# Side-chain choices for a minibinder against a PadR-like regulator

This site asks a binder to handle mixed chemistry in a small space. The target, a PadR-like family transcriptional regulator from Maricaulaceae, presents charged side chains beside aromatic rings and prolines, spread over helices, strands and loops. Covering such a surface displaces water, which is favorable for nonpolar groups but costly for polar ones left without a partner.

Target sequence: MNLDSWKSQMRKGAAEFAVLSALRDGELYGVELVARLTGADSVGLSEGTVYPLLRRLQSDGRLQARWEVNDNAPPRKYYSLTKAGREAVDGMAGFWSEFQTQLNLIVRA

Starting minibinder, 73 residues: NPGETALERFERFRREALRITRERYREEQGYVDELLVEAIVDRAFERAKSTGKFGEYPPFISVLLDVYDELMQ

Here is the predicted structure of the unmutated complex.
Amino acid sequence: MNLDSWKSQMRKGAAEFAVLSALRDGELYGVELVARLTGADSVGLSEGTVYPLLRRLQSDGRLQARWEVNDNAPPRKYYSLTKAGREAVDGMAGFWSEFQTQLNLIVRA
Amino acid sequence: NPGETALERFERFRREALRITRERYREEQGYVDELLVEAIVDRAFERAKSTGKFGEYPPFISVLLDVYDELMQ
């Protein structure tokens, strides 16, 4: 496996955790949420990963979404965590804290 | 359409966008991934620009097809 494939797998494995974590502080406009995840100074996900993931998390009941529809502007989709989504990200955060601590002991060795 | 609210227009465009995207997906792939179809449509609505909004069907379809191509790469 080359480095680029390994990076891609790492990003995909963390993608749900990144999405749910971005929403911990409240509702976000979808464009802003996607920009946080795909930007140059970010986790480096692609839109091709993020948009299907948002739809899956909504379908799975971990996200909820609402459309803001106005006569003179493009519709806007806002995302927020459901109770199930908050429980999921809390569990993921706990695991991540232990995992990265133990991994760092190996990496630095 | 006369008497159509913004919400009714959004629902009509969304329904039509889903139909068009699903049809193209089926023609190219031989099956339909409903989650990906819905994601493409969601992205298209978020990309659409205000120009009097939802009154411009051909420009919206152009955006939809661009988004399809980008996500299906």
């Amino acid at each position: 496996m080359n480095l680029d494939s390994w990076k891609s797998q790492m990003r995909k494995g963390a993608a749900e955790f990144a999405v749910l974590s971005a929403l911990r502080d409240g509702e976000l406009y979808g464009v802003e949420l996607v920009a946080r995840l795909t930007g140059a100074d970010s986790v480096g996900l692609s839109e091709g990963t993020v948009y299907p993931l948002l739809r899956r998390l909504q379908s799975d009941g971990r996200l909820q979404a609402r459309w803001e529809v106005n006569d003179n502007a493009p519709p806007r989709k806002y995302y927020s965590l459901t109770k199930a989504g908050r429980e999921a990200v809390d569990g993921m955060a706990g695991f991540w804290s232990e995992f990265q601590t133990q991994l760092n002991l190996i990496v630095r060795a | 359409n006369p008497g159509e609210t913004a919400l009714e227009r959004f629902e009509r465009f969304r329904r039509e966008a889903l139909r068009i995207t699903r049809e193209r997906y089926r023609e190219e792939q031989g099956y339909v991934d409903e989650l990906l179809v819905e994601a493409i449509v969601d992205r298209a609505f978020e990309r659409a620009k205000s120009t009097g909004k939802f009154g411009e069907y051909p420009p919206f379809i152009s955006v939809l097809l661009d988004v399809y191509d980008e996500l299906m790469q």

All structures and outcomes here are model predictions, so experiments might show something different. Each trial makes one substitution in the template, meaning the best binder so far, and is compared with it.

## 1. Leucine 35 to tryptophan

Changing leucine 35 to tryptophan in binder helix 2 is predicted to destabilize the complex. Leu35 rests against target Arg56, whereas the variant cannot be placed with confidence. The indole may be too bulky for this spot.

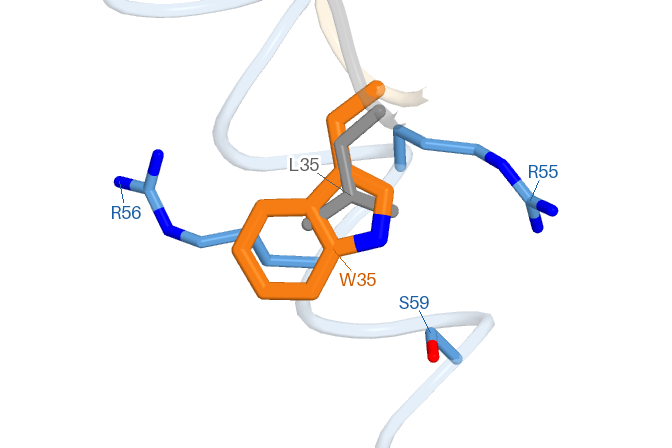
Leucine 35 (gray) to tryptophan (orange), with target Arg55, Arg56 and Ser59 in blue. Throughout, dashed lines are the polar contacts of just the one model drawn; the text follows the consensus of the predictions, so the two can differ.

## 2. Phenylalanine 10 to isoleucine

In helix 1, phenylalanine 10 to isoleucine ranks lower. Phe10 lies against target Trp67, Val69 and Pro75, and no reliable binding arrangement emerges with isoleucine. Both side chains are hydrophobic, so the ring's reach and flat shape probably matter.

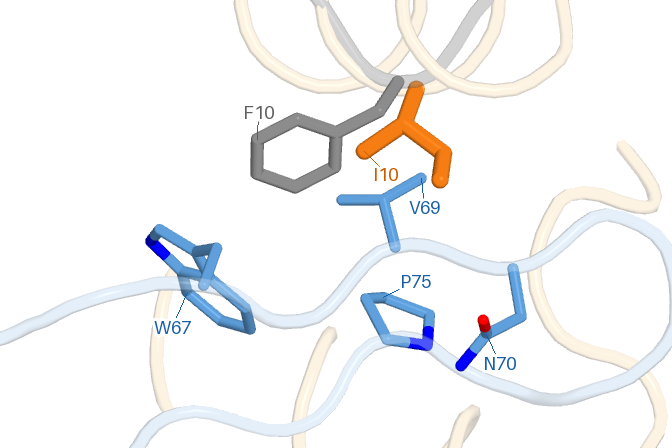
Phenylalanine 10 to isoleucine, overlaid on the template's pose, near target Trp67, Val69 and Pro75.

## 3. Leucine 36 to glutamate

The substitution of leucine 36 to glutamate, in helix 2, is predicted to be harmful. Leu36 only grazes target Pro52, yet the variant's placement is uncertain. That light contact explains little, though a charge may be costly in nonpolar surroundings.

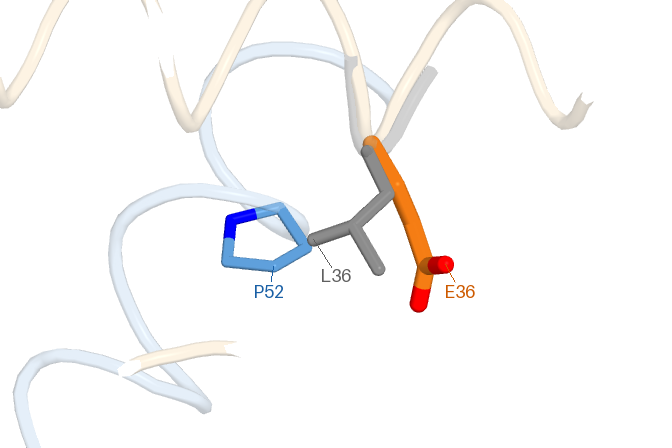
Leucine 36 to glutamate beside target Pro52.

## 4. Phenylalanine 54 to tyrosine

Phenylalanine 54 to tyrosine, in a binder loop, is predicted to stabilize the complex. The old ring touches target Pro75, while the new one covers both Pro74 and Pro75. Binder Glu46 also gains packing against target Tyr51. Aromatic faces pair well with proline rings, so the broader coverage plausibly helps. Tyr54 enters the template.

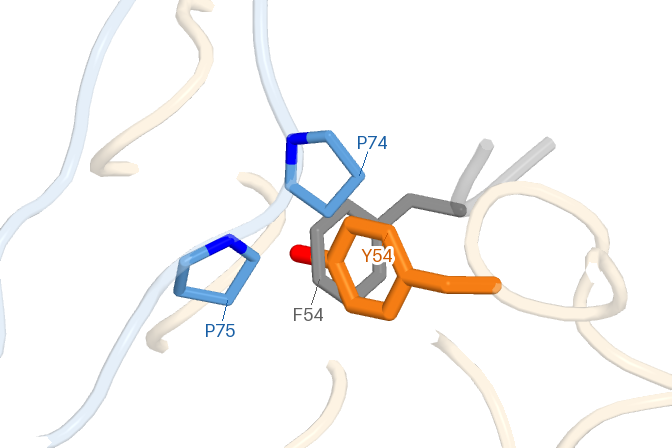
Phenylalanine 54 to tyrosine at target Pro74 and Pro75, with the old binder overlaid on the new pose.

## 5. Glutamate 38 to glycine

With glutamate 38 changed to glycine, the design ranks far lower. Glu38, in helix 2, leans on target Arg55 and forms a salt bridge with it, while the variant has no dependable pose. Glycine removes that pairing and may also loosen the helix.

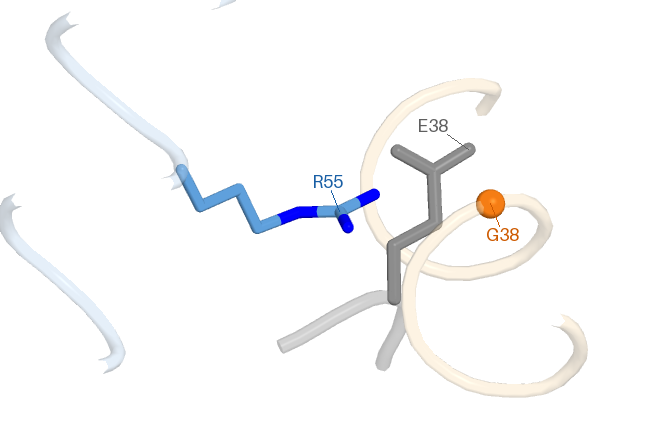
Glutamate 38 to glycine beside target Arg55.

## 6. Aspartate 42 to tryptophan

One helical turn along, aspartate 42 to tryptophan is predicted to be very harmful. Asp42 makes salt bridges to target Arg55 and Lys77 and packs against the lysine. Tryptophan leaves the docking unresolved, probably because a large neutral ring cannot replace an acid between two positive charges.

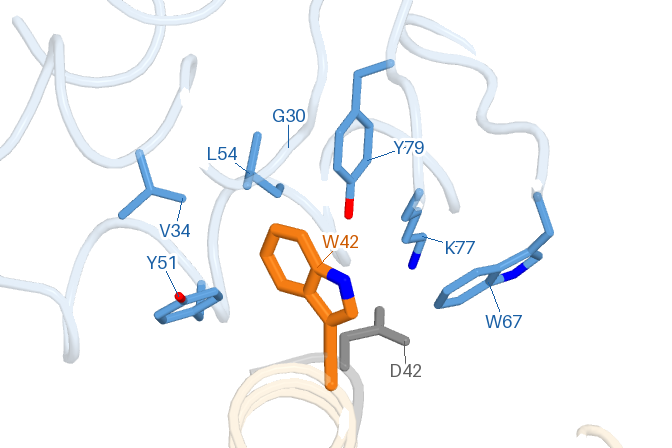
Aspartate 42 to tryptophan among target Tyr51, Trp67, Lys77 and Tyr79.

## 7. Phenylalanine 10 to glycine

Taking phenylalanine 10 to glycine is predicted to destabilize the complex severely. No side chain remains to cover target Trp67, Val69 and Pro75, and the binder finds no convincing position. The penalty exceeds that of isoleucine, consistent with a need for nonpolar bulk.

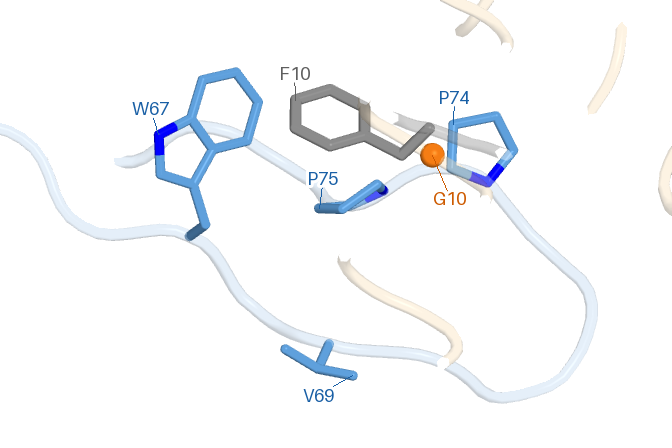
Phenylalanine 10 to glycine near target Trp67, Val69, Pro74 and Pro75.

## 8. Glutamate 38 to lysine

Glutamate 38 to lysine ranks lower than the template. The salt bridge to target Arg55 disappears, the binder sits differently, and Lys38 finds no consistent partner. Repulsion from the arginine may add to the cost of losing the acid.

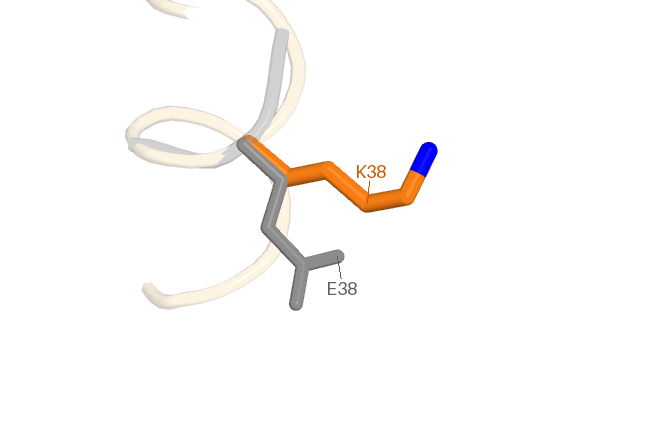
Glutamate 38 to lysine, with the old binder overlaid on the new pose and no target residue close enough to draw.

## 9. Glutamate 38 to asparagine

Switching glutamate 38 to asparagine is predicted to be harmful. The pose changes, and Asn38 keeps no lasting contact with target Arg55 or its neighbors. Since a neutral polar group also falls short, the missing negative charge is the likely common cause at this position.

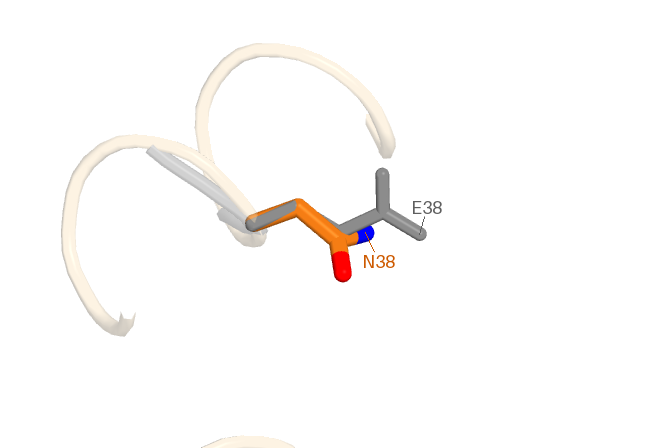
Glutamate 38 to asparagine, with the old binder overlaid on the new pose and no target residue within drawing range.

## 10. Glutamate 46 to aspartate

Shortening glutamate 46 to aspartate in helix 2 is predicted to be helpful. Both acids contact target Val31 and Tyr51 and hydrogen-bond to that tyrosine. Elsewhere, binder Lys49 loses a hydrogen bond to target Tyr29, so the contacts do not explain the gain. Asp46 is carried forward.

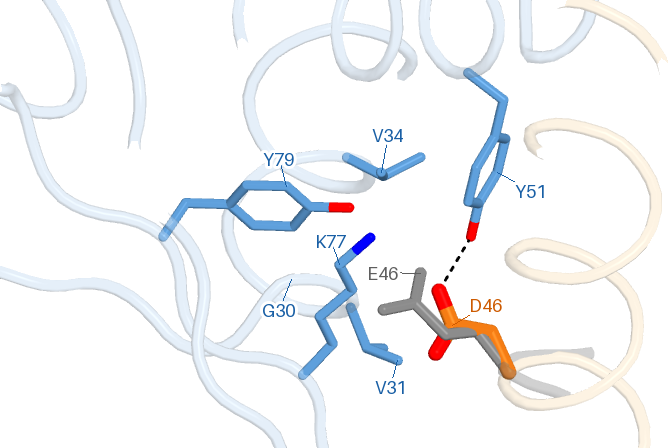
Glutamate 46 to aspartate near target Val31, Tyr51, Lys77 and Tyr79.

## 11. Leucine 71 to phenylalanine

In helix 3, leucine 71 to phenylalanine ranks about the same. Leucine sits against target Gly48, and the ring keeps that contact while extending to Pro52. The extra coverage brings no evident advantage, and the template retains Leu71.

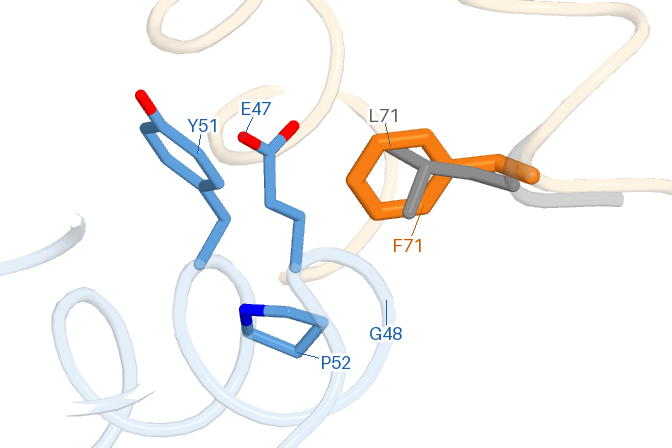
Leucine 71 to phenylalanine facing target Glu47, Gly48, Tyr51 and Pro52.

## 12. Leucine 71 to methionine

Leucine 71 to methionine ranks higher, and Met71 joins the template. Its packing shifts from target Gly48 to Pro52. Phenylalanine reaches that proline too, so the contact alone cannot account for the result. A flexible, unbranched chain may simply fit the target helix with less strain.

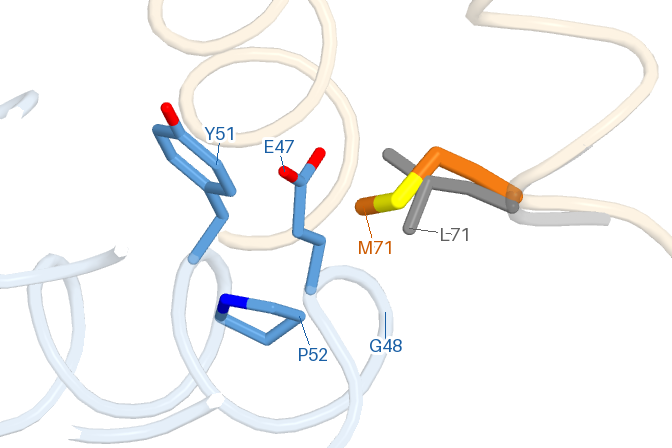
Leucine 71 to methionine facing target Glu47, Gly48, Tyr51 and Pro52.

## 13. Aspartate 42 to glutamine

Changing aspartate 42 to glutamine is predicted to destabilize the complex greatly. In the template, Asp42 packs against target Tyr51 and Lys77 and pairs with the charges of Arg55 and Lys77. The variant cannot be docked reliably. Glutamine is much smaller than tryptophan, which suggests that lost charge matters in both cases.

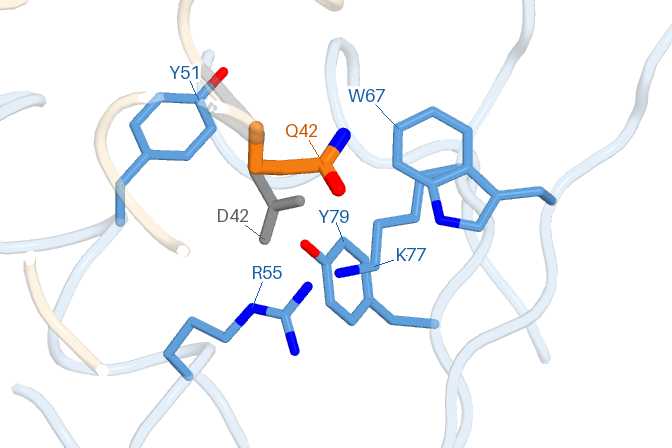
Aspartate 42 to glutamine, overlaid on the template's pose, near target Tyr51, Arg55 and Lys77.

## 14. Phenylalanine 10 to glutamate

Phenylalanine 10 to glutamate ranks far lower. The ring's contacts with target Trp67, Val69 and Pro75 give way to an uncertain binding mode. A carboxylate would presumably have to shed water against this nonpolar patch, with little in return.

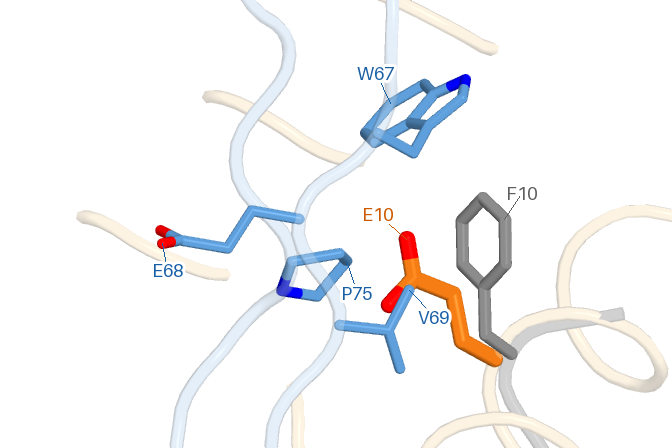
Phenylalanine 10 to glutamate, overlaid on the template's pose, near target Trp67, Glu68, Val69 and Pro75.

## 15. Lysine 49 to glycine

Trimming lysine 49 to glycine in helix 2 is predicted to stabilize the complex. Lys49 touches target Tyr29, Pro74 and Arg76, bringing its positive charge near the arginine's. Gly49 merely brushes target Pro74. Relief of repulsion may outweigh the lost packing, although this trial does not separate charge from size. The template takes Gly49.

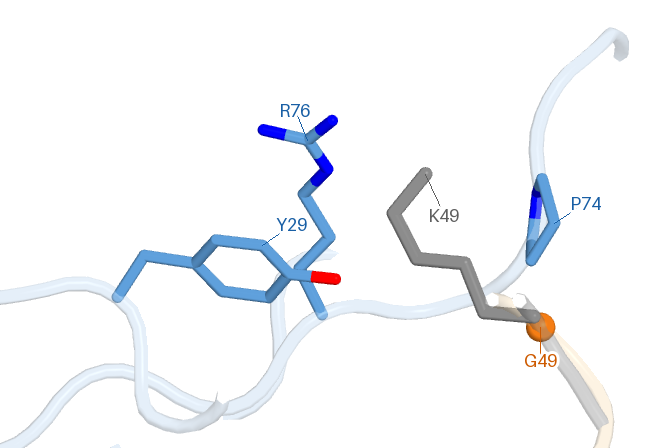
Lysine 49 to glycine beside target Tyr29, Pro74 and Arg76.

## 16. Phenylalanine 45 to tyrosine

Phenylalanine 45 to tyrosine, also in helix 2, is predicted to be harmful. Either ring lies against target Trp67 and Pro75. Binder Leu35 gains contact with target Arg56, while binder Met71 loses contact with target Gly48. These shifts give no clear explanation, but the hydroxyl may be awkward to bury.

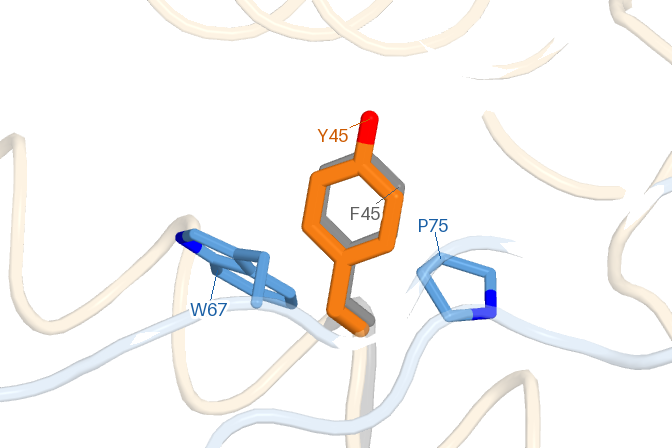
Phenylalanine 45 to tyrosine at target Trp67 and Pro75.

## 17. Glutamate 38 to aspartate

The substitution of glutamate 38 to aspartate is predicted to be harmless, with no clear gain. The shorter acid preserves both the packing and the salt bridge with target Arg55, suggesting that charge matters more than length here. Glu38 stays in the template.

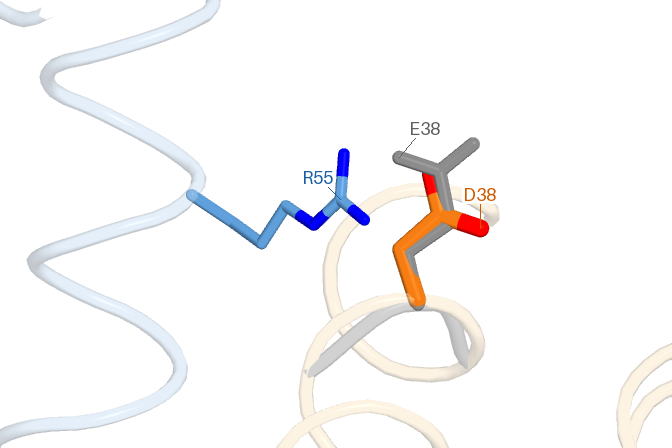
Glutamate 38 to aspartate beside target Arg55.

## 18. Tyrosine 54 to tryptophan

Enlarging tyrosine 54 to tryptophan leaves the ranking essentially unchanged. Both rings cover target Pro74 and Pro75, while binder Met71 loses its contact with target Gly48 in the variant. The larger ring appears to add little, and Tyr54 is kept.

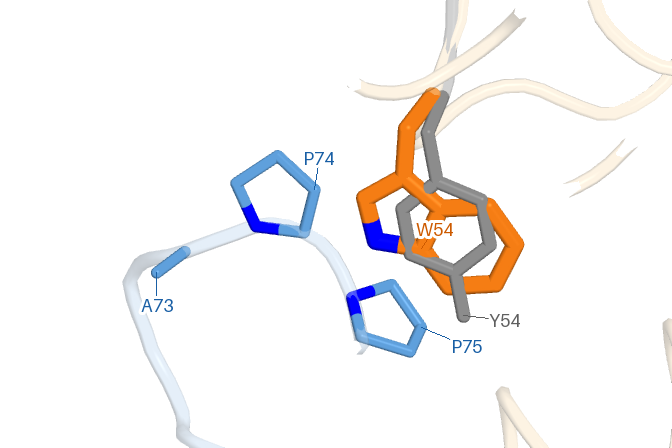
Tyrosine 54 to tryptophan near target Ala73, Pro74 and Pro75.

## The best design and what the predictions favor

The best design combines phenylalanine 54 to tyrosine, glutamate 46 to aspartate, leucine 71 to methionine and lysine 49 to glycine. It ranks far higher than the start, and its interface is predicted with confidence.

Final sequence: NPGETALERFERFRREALRITRERYREEQGYVDELLVEAIVDRAFDRAGSTGKYGEYPPFISVLLDVYDEMMQ

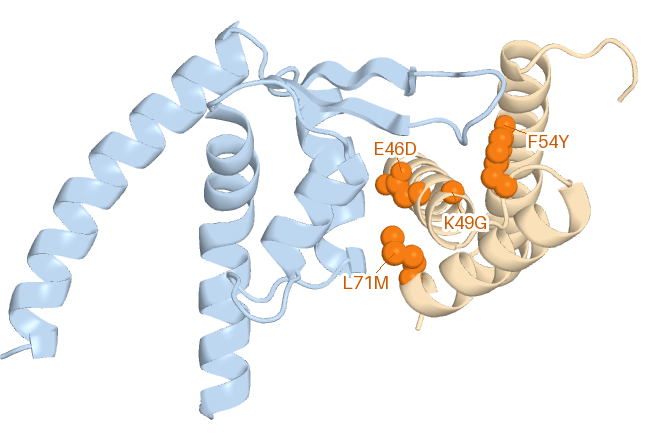
The whole final complex, with the target pale blue, the binder pale orange and side chains that differ from the start as orange spheres.

The predictions favor acids on binder helix 2 facing the target's basic residues. Position 42 favors aspartate between target Arg55 and Lys77, and position 38 accepts either acid against Arg55. At position 46, aspartate is preferred to glutamate beside target Tyr51. Binder Arg43 also pairs with target Glu47, though no trial tests it.

The modelled nonpolar interface rests on aromatic rings. Phenylalanine is favored at binder positions 10 and 45, against target Trp67 and Pro75, while tyrosine or tryptophan suits position 54 over target Pro74 and Pro75. The same added hydroxyl is thus predicted to help at 54 and harm at 45. Methionine does best of the residues tried at 71, where it touches target Gly48 and Pro52 in the final model.

The predictions argue against removing the negative charge at binder positions 38 or 42, shrinking or charging position 10, and replacing the leucines with tryptophan at 35 or glutamate at 36. At 49 they prefer glycine to lysine, which suggests keeping positive charge away from target Arg76.